# Designing a minibinder against an AbiEi antitoxin domain

How does a small helical protein settle on a surface that is both oily and charged? This site on the AbiEi antitoxin C-terminal domain-containing protein from Nocardiaceae mixes prolines, leucines and phenylalanines with acidic side chains. A binder has to cover nonpolar patches without cutting charges off from water or a partner.

All structures and outcomes here are computed predictions, not measurements.

Target sequence: MTAGAAARTWVVRPEVPFRAVHAALLGAGWVGGPVTLFPPLVRDEPEVARYRRAGEVATYELDPVAWLRLLHSPDSPPGLPVLQDADILELLELPGSDIESAEGLLRGVLAAGELRLARAVPKLTRIRYGGVPPVVAGAAARSLTRIEGSGPGSRRSP

Starting design, a 73-residue minibinder with three helices: MEEYLKYKKKAYKELEKVLKKKSKKALEKFLEKARKEIEELIKKFPELAHYFASLFRFLMAYTEAFIEEYILR

Co-folded model of the target and the binder:
């Protein structure tokens, strides 16, 4: 059990800009917004935002490595497209041998770790040892640690 | 969107060339040039800013991991 209400992580698709995520959360009764820790390259794309709603908390993070839009919340993001498990597993089939396919593969690798997708472990293991670019191999190792270190129930400390 | 995809293809091709040099300085020069180009593109196409910022972060991560594994090791 996480601190307070049970929370999950969703990966909002990257083509959805922050302003749309923000508007959707406000429309669902959340109150809050960006928390600027460092100057971003893009003024309207904050890396962290925090929200509250009647004793609940939600946190938005922008993962800078693969540009993953992470929402940690008790509820799914209202009306926003998210990566499904199948989307992630499909990304993990990309070869990673050229820079373009490495970008897509990295996204799948990091998303699998953030979501603790146990079904991804066989593919992540193959990727880690499969001669992919170092950025991908390192990410696969980290995601395997996250998934294998989760224990039952996919919990995270606050 | 056409502008983002066009720049991305150009940036990936240039990175492939620079990676062959196996030079930390050349890769750092590539990243500095890409940073400046992306900053200008964000000004011109603010509606595509998140695509350009994502691209730069990926170029950084790819390049830094390459340097660590193949140049500094």

Each variant is built on the running best and compared with it, beginning with the starting design.

## 1. Binder position 62

What happens with glutamine in place of Tyr62, in helix 3?

Result: The variant underperforms by a wide margin in silico. Tyr62 lies against the target's Ile99, Pro133 and Val135, and with glutamine the model cannot place the binder reliably. A flexible amide is probably a poor substitute for a broad ring on this nonpolar patch.

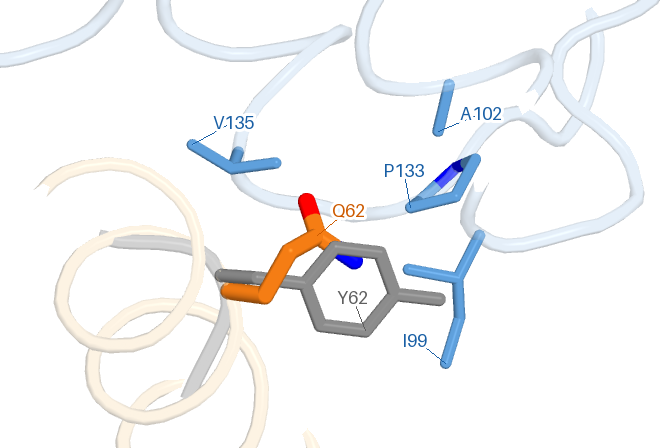
Glutamine (new, orange) in place of Tyr62 (old, gray), laid onto the earlier pose, with target Ile99, Pro133 and Val135 in blue. Dashes in these pictures mark polar contacts in a single prediction; the discussion ignores those that don't recur across predictions.

## 2. Binder position 15

How does isoleucine in place of Leu15, in helix 1, fare?

Result: It underperforms in silico. Both side chains meet the target's Ile99, so the contacts do not explain the loss. Isoleucine branches closer to the backbone, which may suit the helix or the local fit less well.

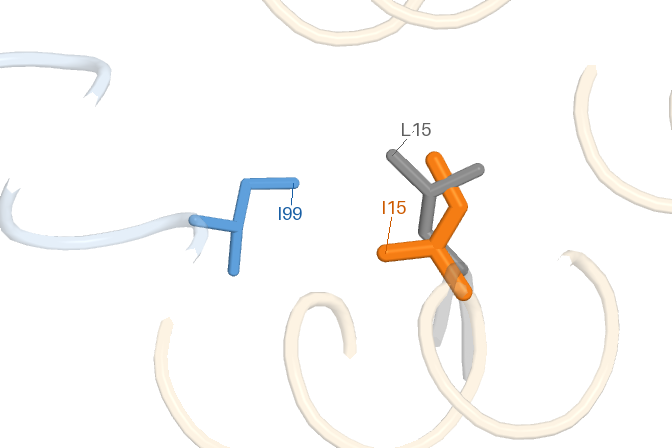
Isoleucine in place of Leu15, beside target Ile99.

## 3. Binder positions 4, 35, 56 and 58

What follows from asparagine in place of Tyr4, tyrosine in place of Arg35, tryptophan in place of Phe56 and asparagine in place of Phe58?

Result: This combination heavily underperforms in silico, and its binding pose is uncertain. Beforehand, Tyr4 only grazes the target's Glu103, Arg35 grazes its Leu41, and Phe56 has no consistent partner. Phe58 covers target Ile99, Ala102, Glu103 and Leu106, making its loss the leading suspect, though this variant cannot separate the mutations.

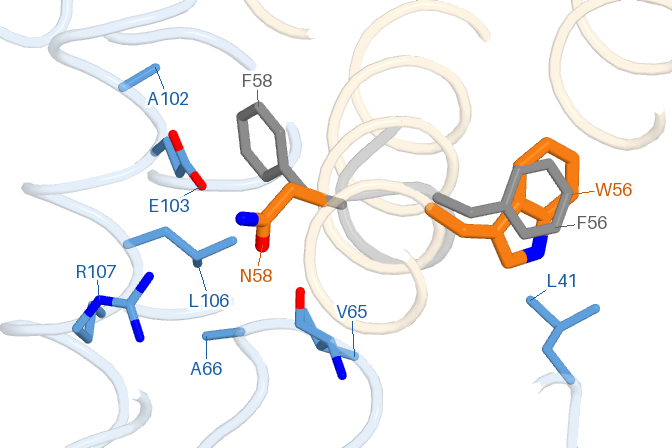
Asparagine in place of Phe58 and tryptophan in place of Phe56, laid onto the earlier pose, near target Leu41, Ala102, Glu103 and Leu106.

## 4. Binder positions 51, 56, 57 and 58

How does helix 3 respond to phenylalanine in place of Tyr51, tyrosine in place of Phe56, methionine in place of Arg57 and isoleucine in place of Phe58?

Result: In silico, the variant underperforms severely, with no dependable docking arrangement. In the running best, Tyr51 touches the target's Glu15, while Arg57 forms a salt bridge with target Glu47 and leans on Pro64 and Trp67. Methionine cannot make that bridge, and isoleucine lacks the reach of the Phe58 ring. Either could matter, but neither is isolated.

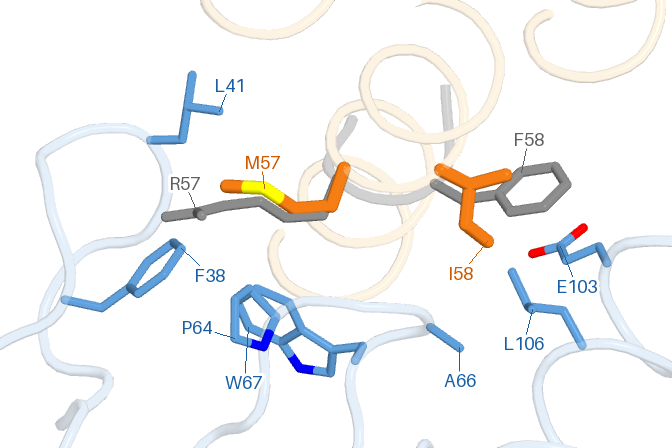
Methionine in place of Arg57 and isoleucine in place of Phe58, near target Pro64, Trp67, Glu103 and Leu106.

## 5. Binder positions 12, 19, 39 and 65

What about leucine in place of Tyr12, methionine in place of Leu19, serine in place of Glu39 and proline in place of Ala65?

Result: The set greatly underperforms in silico. Leu12 still meets the target's Ile99 and Glu100 but lacks tyrosine's hydrogen bond to Glu103. Binder positions 19 and 39 lose faint contacts with target Ile99 and Leu41, respectively.

Pro65 keeps target Pro134 but loses Val135. Nearby, the binder's Tyr62 also leaves Val135, and its Phe66 takes over from Glu69 and Tyr70 against Pro134. Proline may distort helix 3, although the blame cannot be divided among the mutations.

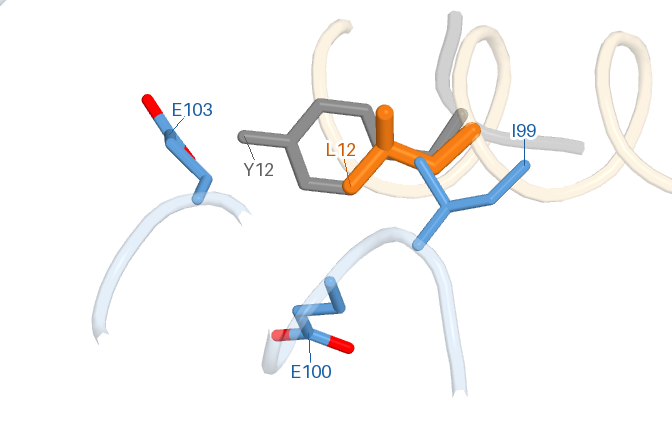
Leucine in place of Tyr12, with target Ile99, Glu100 and Glu103.

## 6. Binder position 58

What does asparagine in place of Phe58 do by itself?

Result: It underperforms sharply in silico, leaving the binder's placement unresolved. This mutation alone is therefore enough to cause a loss like that of variant 3. A short polar side chain presumably cannot cover the target's helical surface around Ile99, Ala102, Glu103 and Leu106 as the ring does.

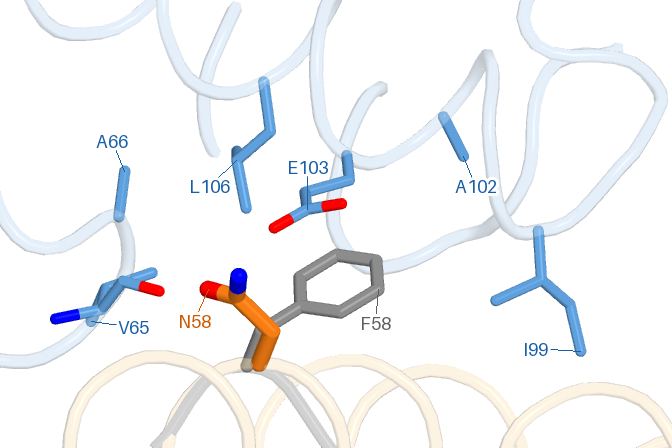
Asparagine in place of Phe58, laid onto the earlier pose, with target Ile99, Ala102, Glu103 and Leu106.

## 7. Binder position 35

What is the effect of asparagine in place of Arg35, in helix 2?

Result: The variant roughly matches the running best in silico and is not kept. Arginine only brushes the target's Leu41, and asparagine finds no lasting partner. That light touch appears to contribute little.

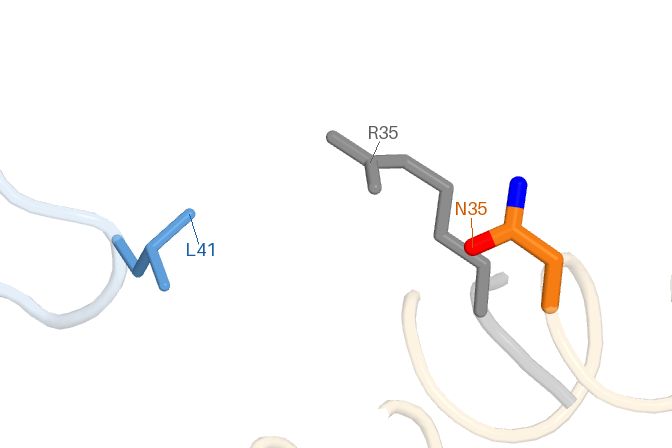
Asparagine in place of Arg35, near target Leu41.

## 8. Binder position 12

How does helix 1 do with arginine in place of Tyr12?

Result: The design underperforms badly in silico. Arginine stays against the target's Ile99 and Glu100 and even adds a salt bridge to Glu100, but the hydrogen bond to Glu103 disappears. Leu12 in variant 5 lacks that bond too. The site seems to prefer a rigid ring with a well-placed hydroxyl over simple charge pairing.

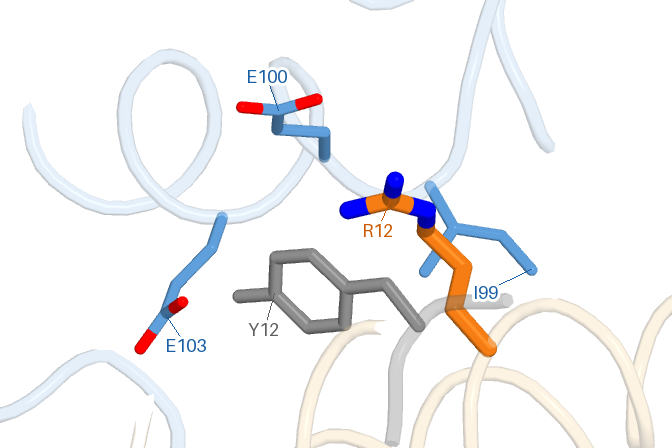
Arginine in place of Tyr12, with target Ile99, Glu100 and Glu103.

## 9. Binder position 51

What comes of glutamate in place of Tyr51, in helix 3?

Result: It outperforms in silico and becomes the running best. Tyrosine rests on the target's Glu15, whereas glutamate meets Pro17, hydrogen-bonds to the Phe18 backbone and forms a salt bridge with Arg69. Elsewhere, binder Ala53 loses target Trp67, and binder Phe58 loses target Ala102. The gain could come from the new polar contacts or from removing an ill-fitting ring.

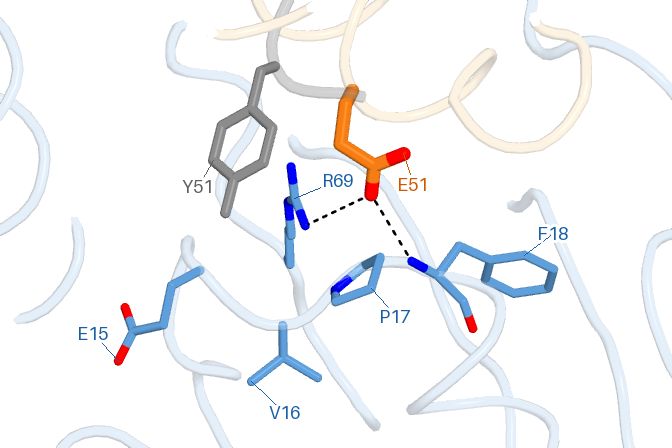
Glutamate in place of Tyr51, with target Glu15, Pro17, Phe18 and Arg69.

## 10. Binder position 60

Where does glutamate in place of Met60, in helix 3, leave the design?

Result: Performance in silico is essentially unchanged, and Met60 stays. A glancing contact with the target's Leu41 disappears. Binder His50 gains a hydrogen bond to target Tyr60, while binder Ser54 leaves target Trp67. Binder position 60 seems peripheral enough to tolerate a charge.

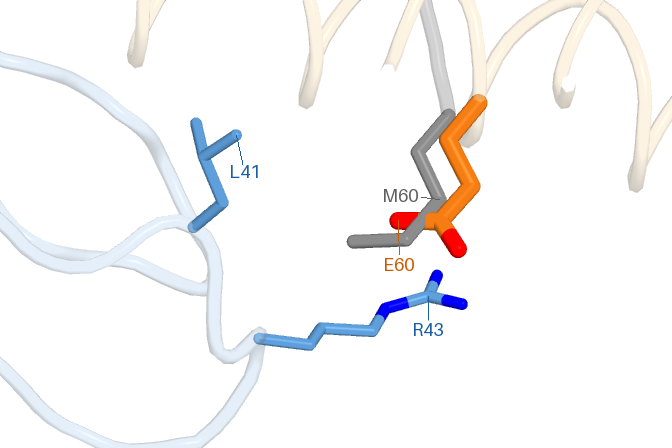
Glutamate in place of Met60, near target Leu41 and Arg43.

## 11. Binder position 51

What happens with leucine in place of Glu51?

Result: The two run about level in silico, so Glu51 remains. Leucine gives up glutamate's contacts and just skims the target's Pro14 and Glu15. The binder shifts, bringing its His50 against target Glu15 and Val16, with a hydrogen bond to the Glu15 backbone, and moving its Ser54 off target Trp67.

Glutamate's polar bonds are thus dispensable here. The new His50 contacts may compensate, or shedding tyrosine may be the main benefit in variant 9.

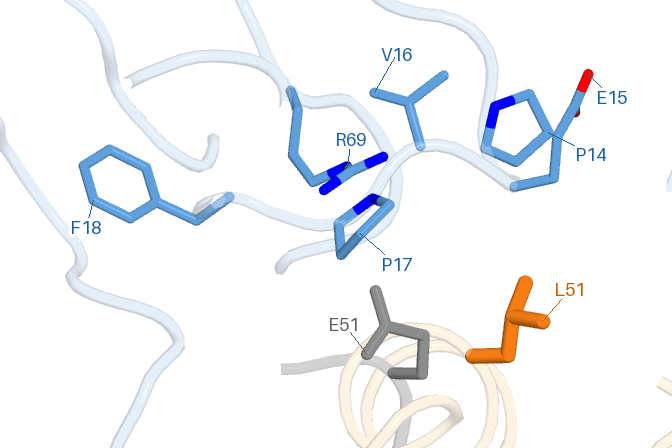
Leucine in place of Glu51, with target Pro14, Glu15, Pro17, Phe18 and Arg69.

## 12. Binder position 49

How does leucine in place of Ala49, in helix 3, compare?

Result: It makes little difference in silico and is not carried forward. Alanine grazes the target's Pro39, while leucine reaches Leu37, and binder Phe58 regains target Ala102. Added nonpolar contact does not automatically improve the prediction.

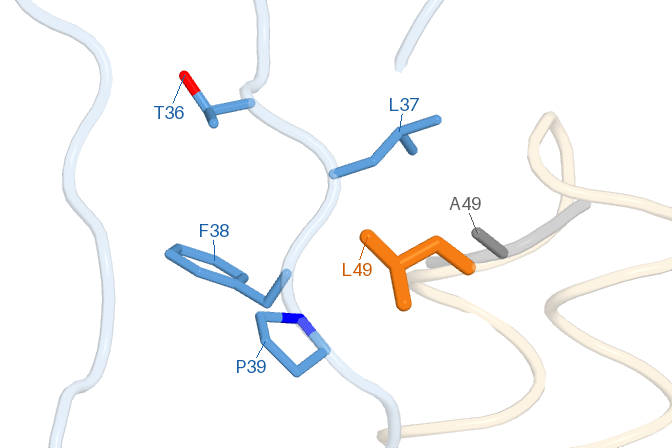
Leucine in place of Ala49, beside target Leu37, Phe38 and Pro39.

## 13. Binder position 54

What does glycine in place of Ser54 do to helix 3's interface?

Result: This variant outperforms in silico and takes over as the running best. Serine sits against the target's Trp67, whereas glycine only lightly touches Trp67 and Leu62. Glycine usually costs helix stability, and the lighter contact does not explain the gain. Removing the side chain may let the helix seat more comfortably.

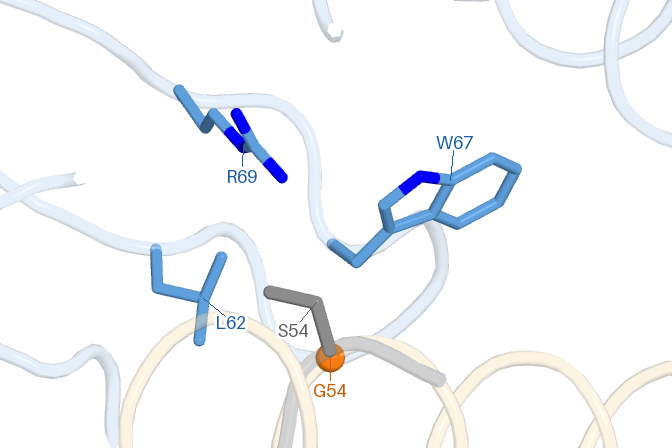
Glycine in place of Ser54, near target Leu62, Trp67 and Arg69.

## 14. Binder positions 21, 43, 50 and 56

What follows from methionine in place of Lys21, arginine in place of Lys43, phenylalanine in place of His50 and tyrosine in place of Phe56?

Result: Together they outperform in silico, and all four enter the running best. His50 touches the target's Phe18 and Pro39, but Phe50 nestles among Phe18, Pro34, Phe38, Val48 and Leu62, a nonpolar cluster suited to a hydrophobic ring.

Binder position 21 remains without a stable partner, Arg43 brushes target Pro39, and Tyr56 keeps phenylalanine's contact with target Leu41. Binder Pro46 leaves target Phe38, and binder Phe58 leaves target Trp67. Phe50 is the likeliest contributor, but it is not tested alone against histidine.

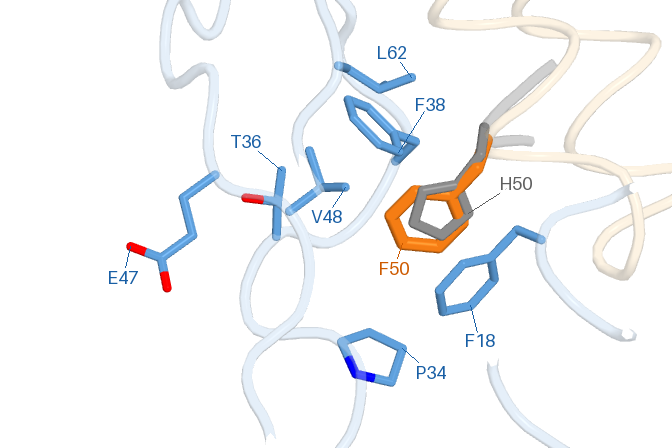
Phenylalanine in place of His50, among target Phe18, Pro34, Phe38, Val48 and Leu62.

## 15. Binder positions 1, 15, 38 and 51

What about tyrosine in place of Met1, glycine in place of Leu15, tryptophan in place of Ile38 and leucine in place of Glu51?

Result: The combination drastically underperforms in silico, and no trustworthy pose emerges. In the running best, Met1 skims the target's Glu15 and Pro17, Leu15 meets its Ile99, Ile38 meets its Leu41, and Glu51 engages its Pro17 and Phe18 backbone. Leucine at 51 is tolerated in variant 11, albeit in a different background. Suspicion therefore falls more on stripping Leu15's side chain or crowding position 38, without proof for either.

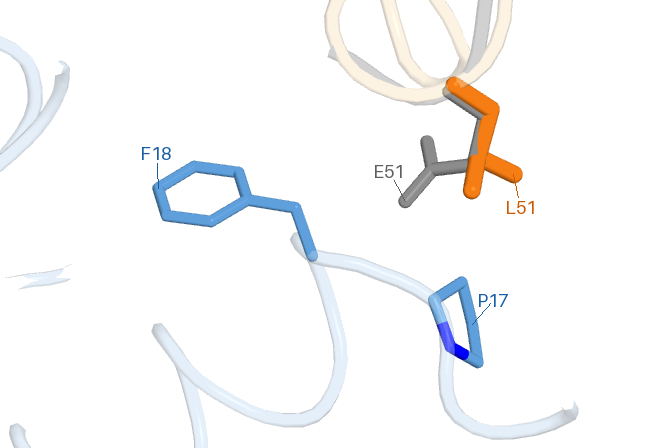
Leucine in place of Glu51, laid onto the earlier pose, with target Pro17 and Phe18.

## 16. Binder position 65

How does glycine in place of Ala65, in helix 3, fare?

Result: In silico, it underperforms the running best. Alanine's methyl group fits against the target's Pro134 and Val135, while glycine hardly reaches Pro134. Farther off, binder Glu16 approaches the like-charged target Asp98, binder Phe50 trades target Val48 for Glu47 and Tyr60, and binder Arg57 loses its packing against target Leu62. Alanine probably provides both a snug fit and a steady helix, which proline in variant 5 would also disturb.

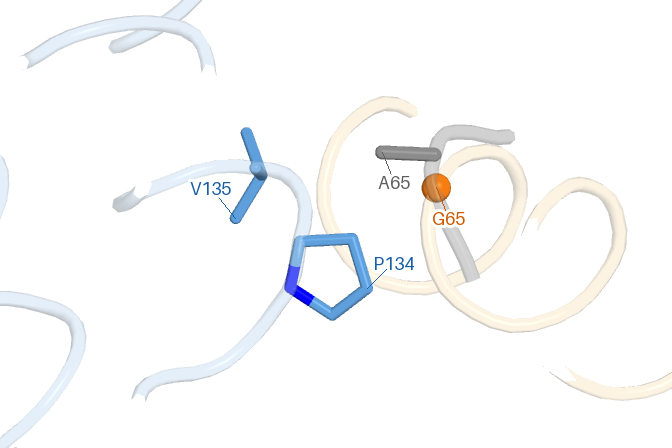
Glycine in place of Ala65, beside target Pro134 and Val135.

## 17. Binder position 50

What is the effect of serine in place of Phe50?

Result: The variant underperforms by a long way in silico. The pose moves, and serine lies by the target's Glu45 and Trp67, away from the nonpolar cluster. Binder Arg57 gains target Pro64, but binder Ile38, Ile42 and Glu51 lose their packing against target Leu41, Phe38 and Pro17, respectively. The ring appears to anchor this whole side of the interface.

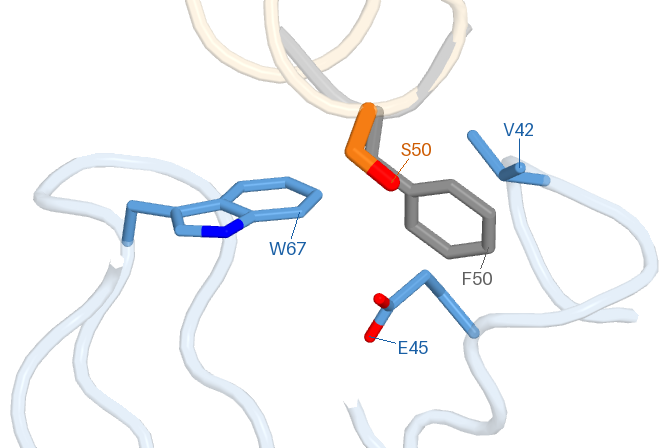
Serine in place of Phe50, with the old binder laid onto the new pose, near target Val42, Glu45 and Trp67.

## The resulting design

Variant 14 is the overall best, carrying Met21, Arg43, Phe50, Glu51, Gly54 and Tyr56. It far outperforms the starting design in silico, and its interface is predicted with confidence.

Final sequence: MEEYLKYKKKAYKELEKVLKMKSKKALEKFLEKARKEIEELIRKFPELAFEFAGLYRFLMAYTEAFIEEYILR

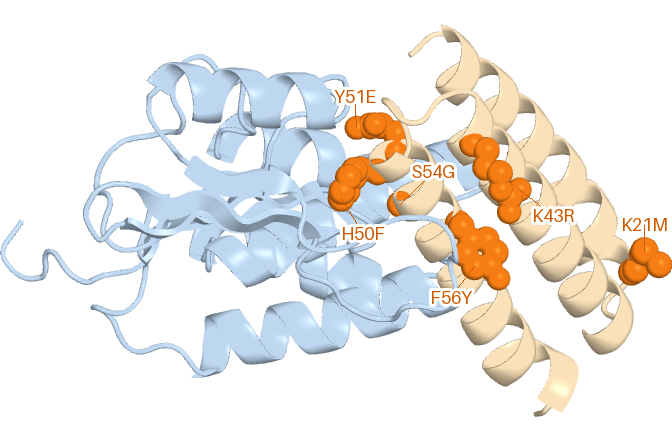
The whole final complex, with the target pale blue, the binder pale orange and side chains that differ from the start as orange spheres.

## What this target wants from a binder

The predictions favor aromatic anchors along helix 3. Binder Phe50 occupies the target's cluster around Phe18, Phe38 and Leu62, Phe58 covers its Ile99, Glu103 and Leu106, and Tyr62 spans its Ile99, Pro133 and Val135. In helix 1, they favor Tyr12, hydrogen-bonded to target Glu103, and Leu15 against target Ile99.

Small residues are preferred at two binder positions: glycine at 54, and alanine at 65 against target Pro134 and Val135. At 51, glutamate does better than tyrosine, and leucine about equals glutamate where tested alone. Binder positions 35, 49 and 60 tolerate the single mutations tried. The modelled interface also includes binder Lys8 paired with target Glu103, binder Arg57 bonded to the target backbone, and binder Ile38 and Tyr56 against target Leu41, though their individual worth is untested.

The predictions argue against swapping the anchoring rings for smaller polar side chains, trading Tyr12 for arginine, or placing isoleucine at 15 or glycine at 65.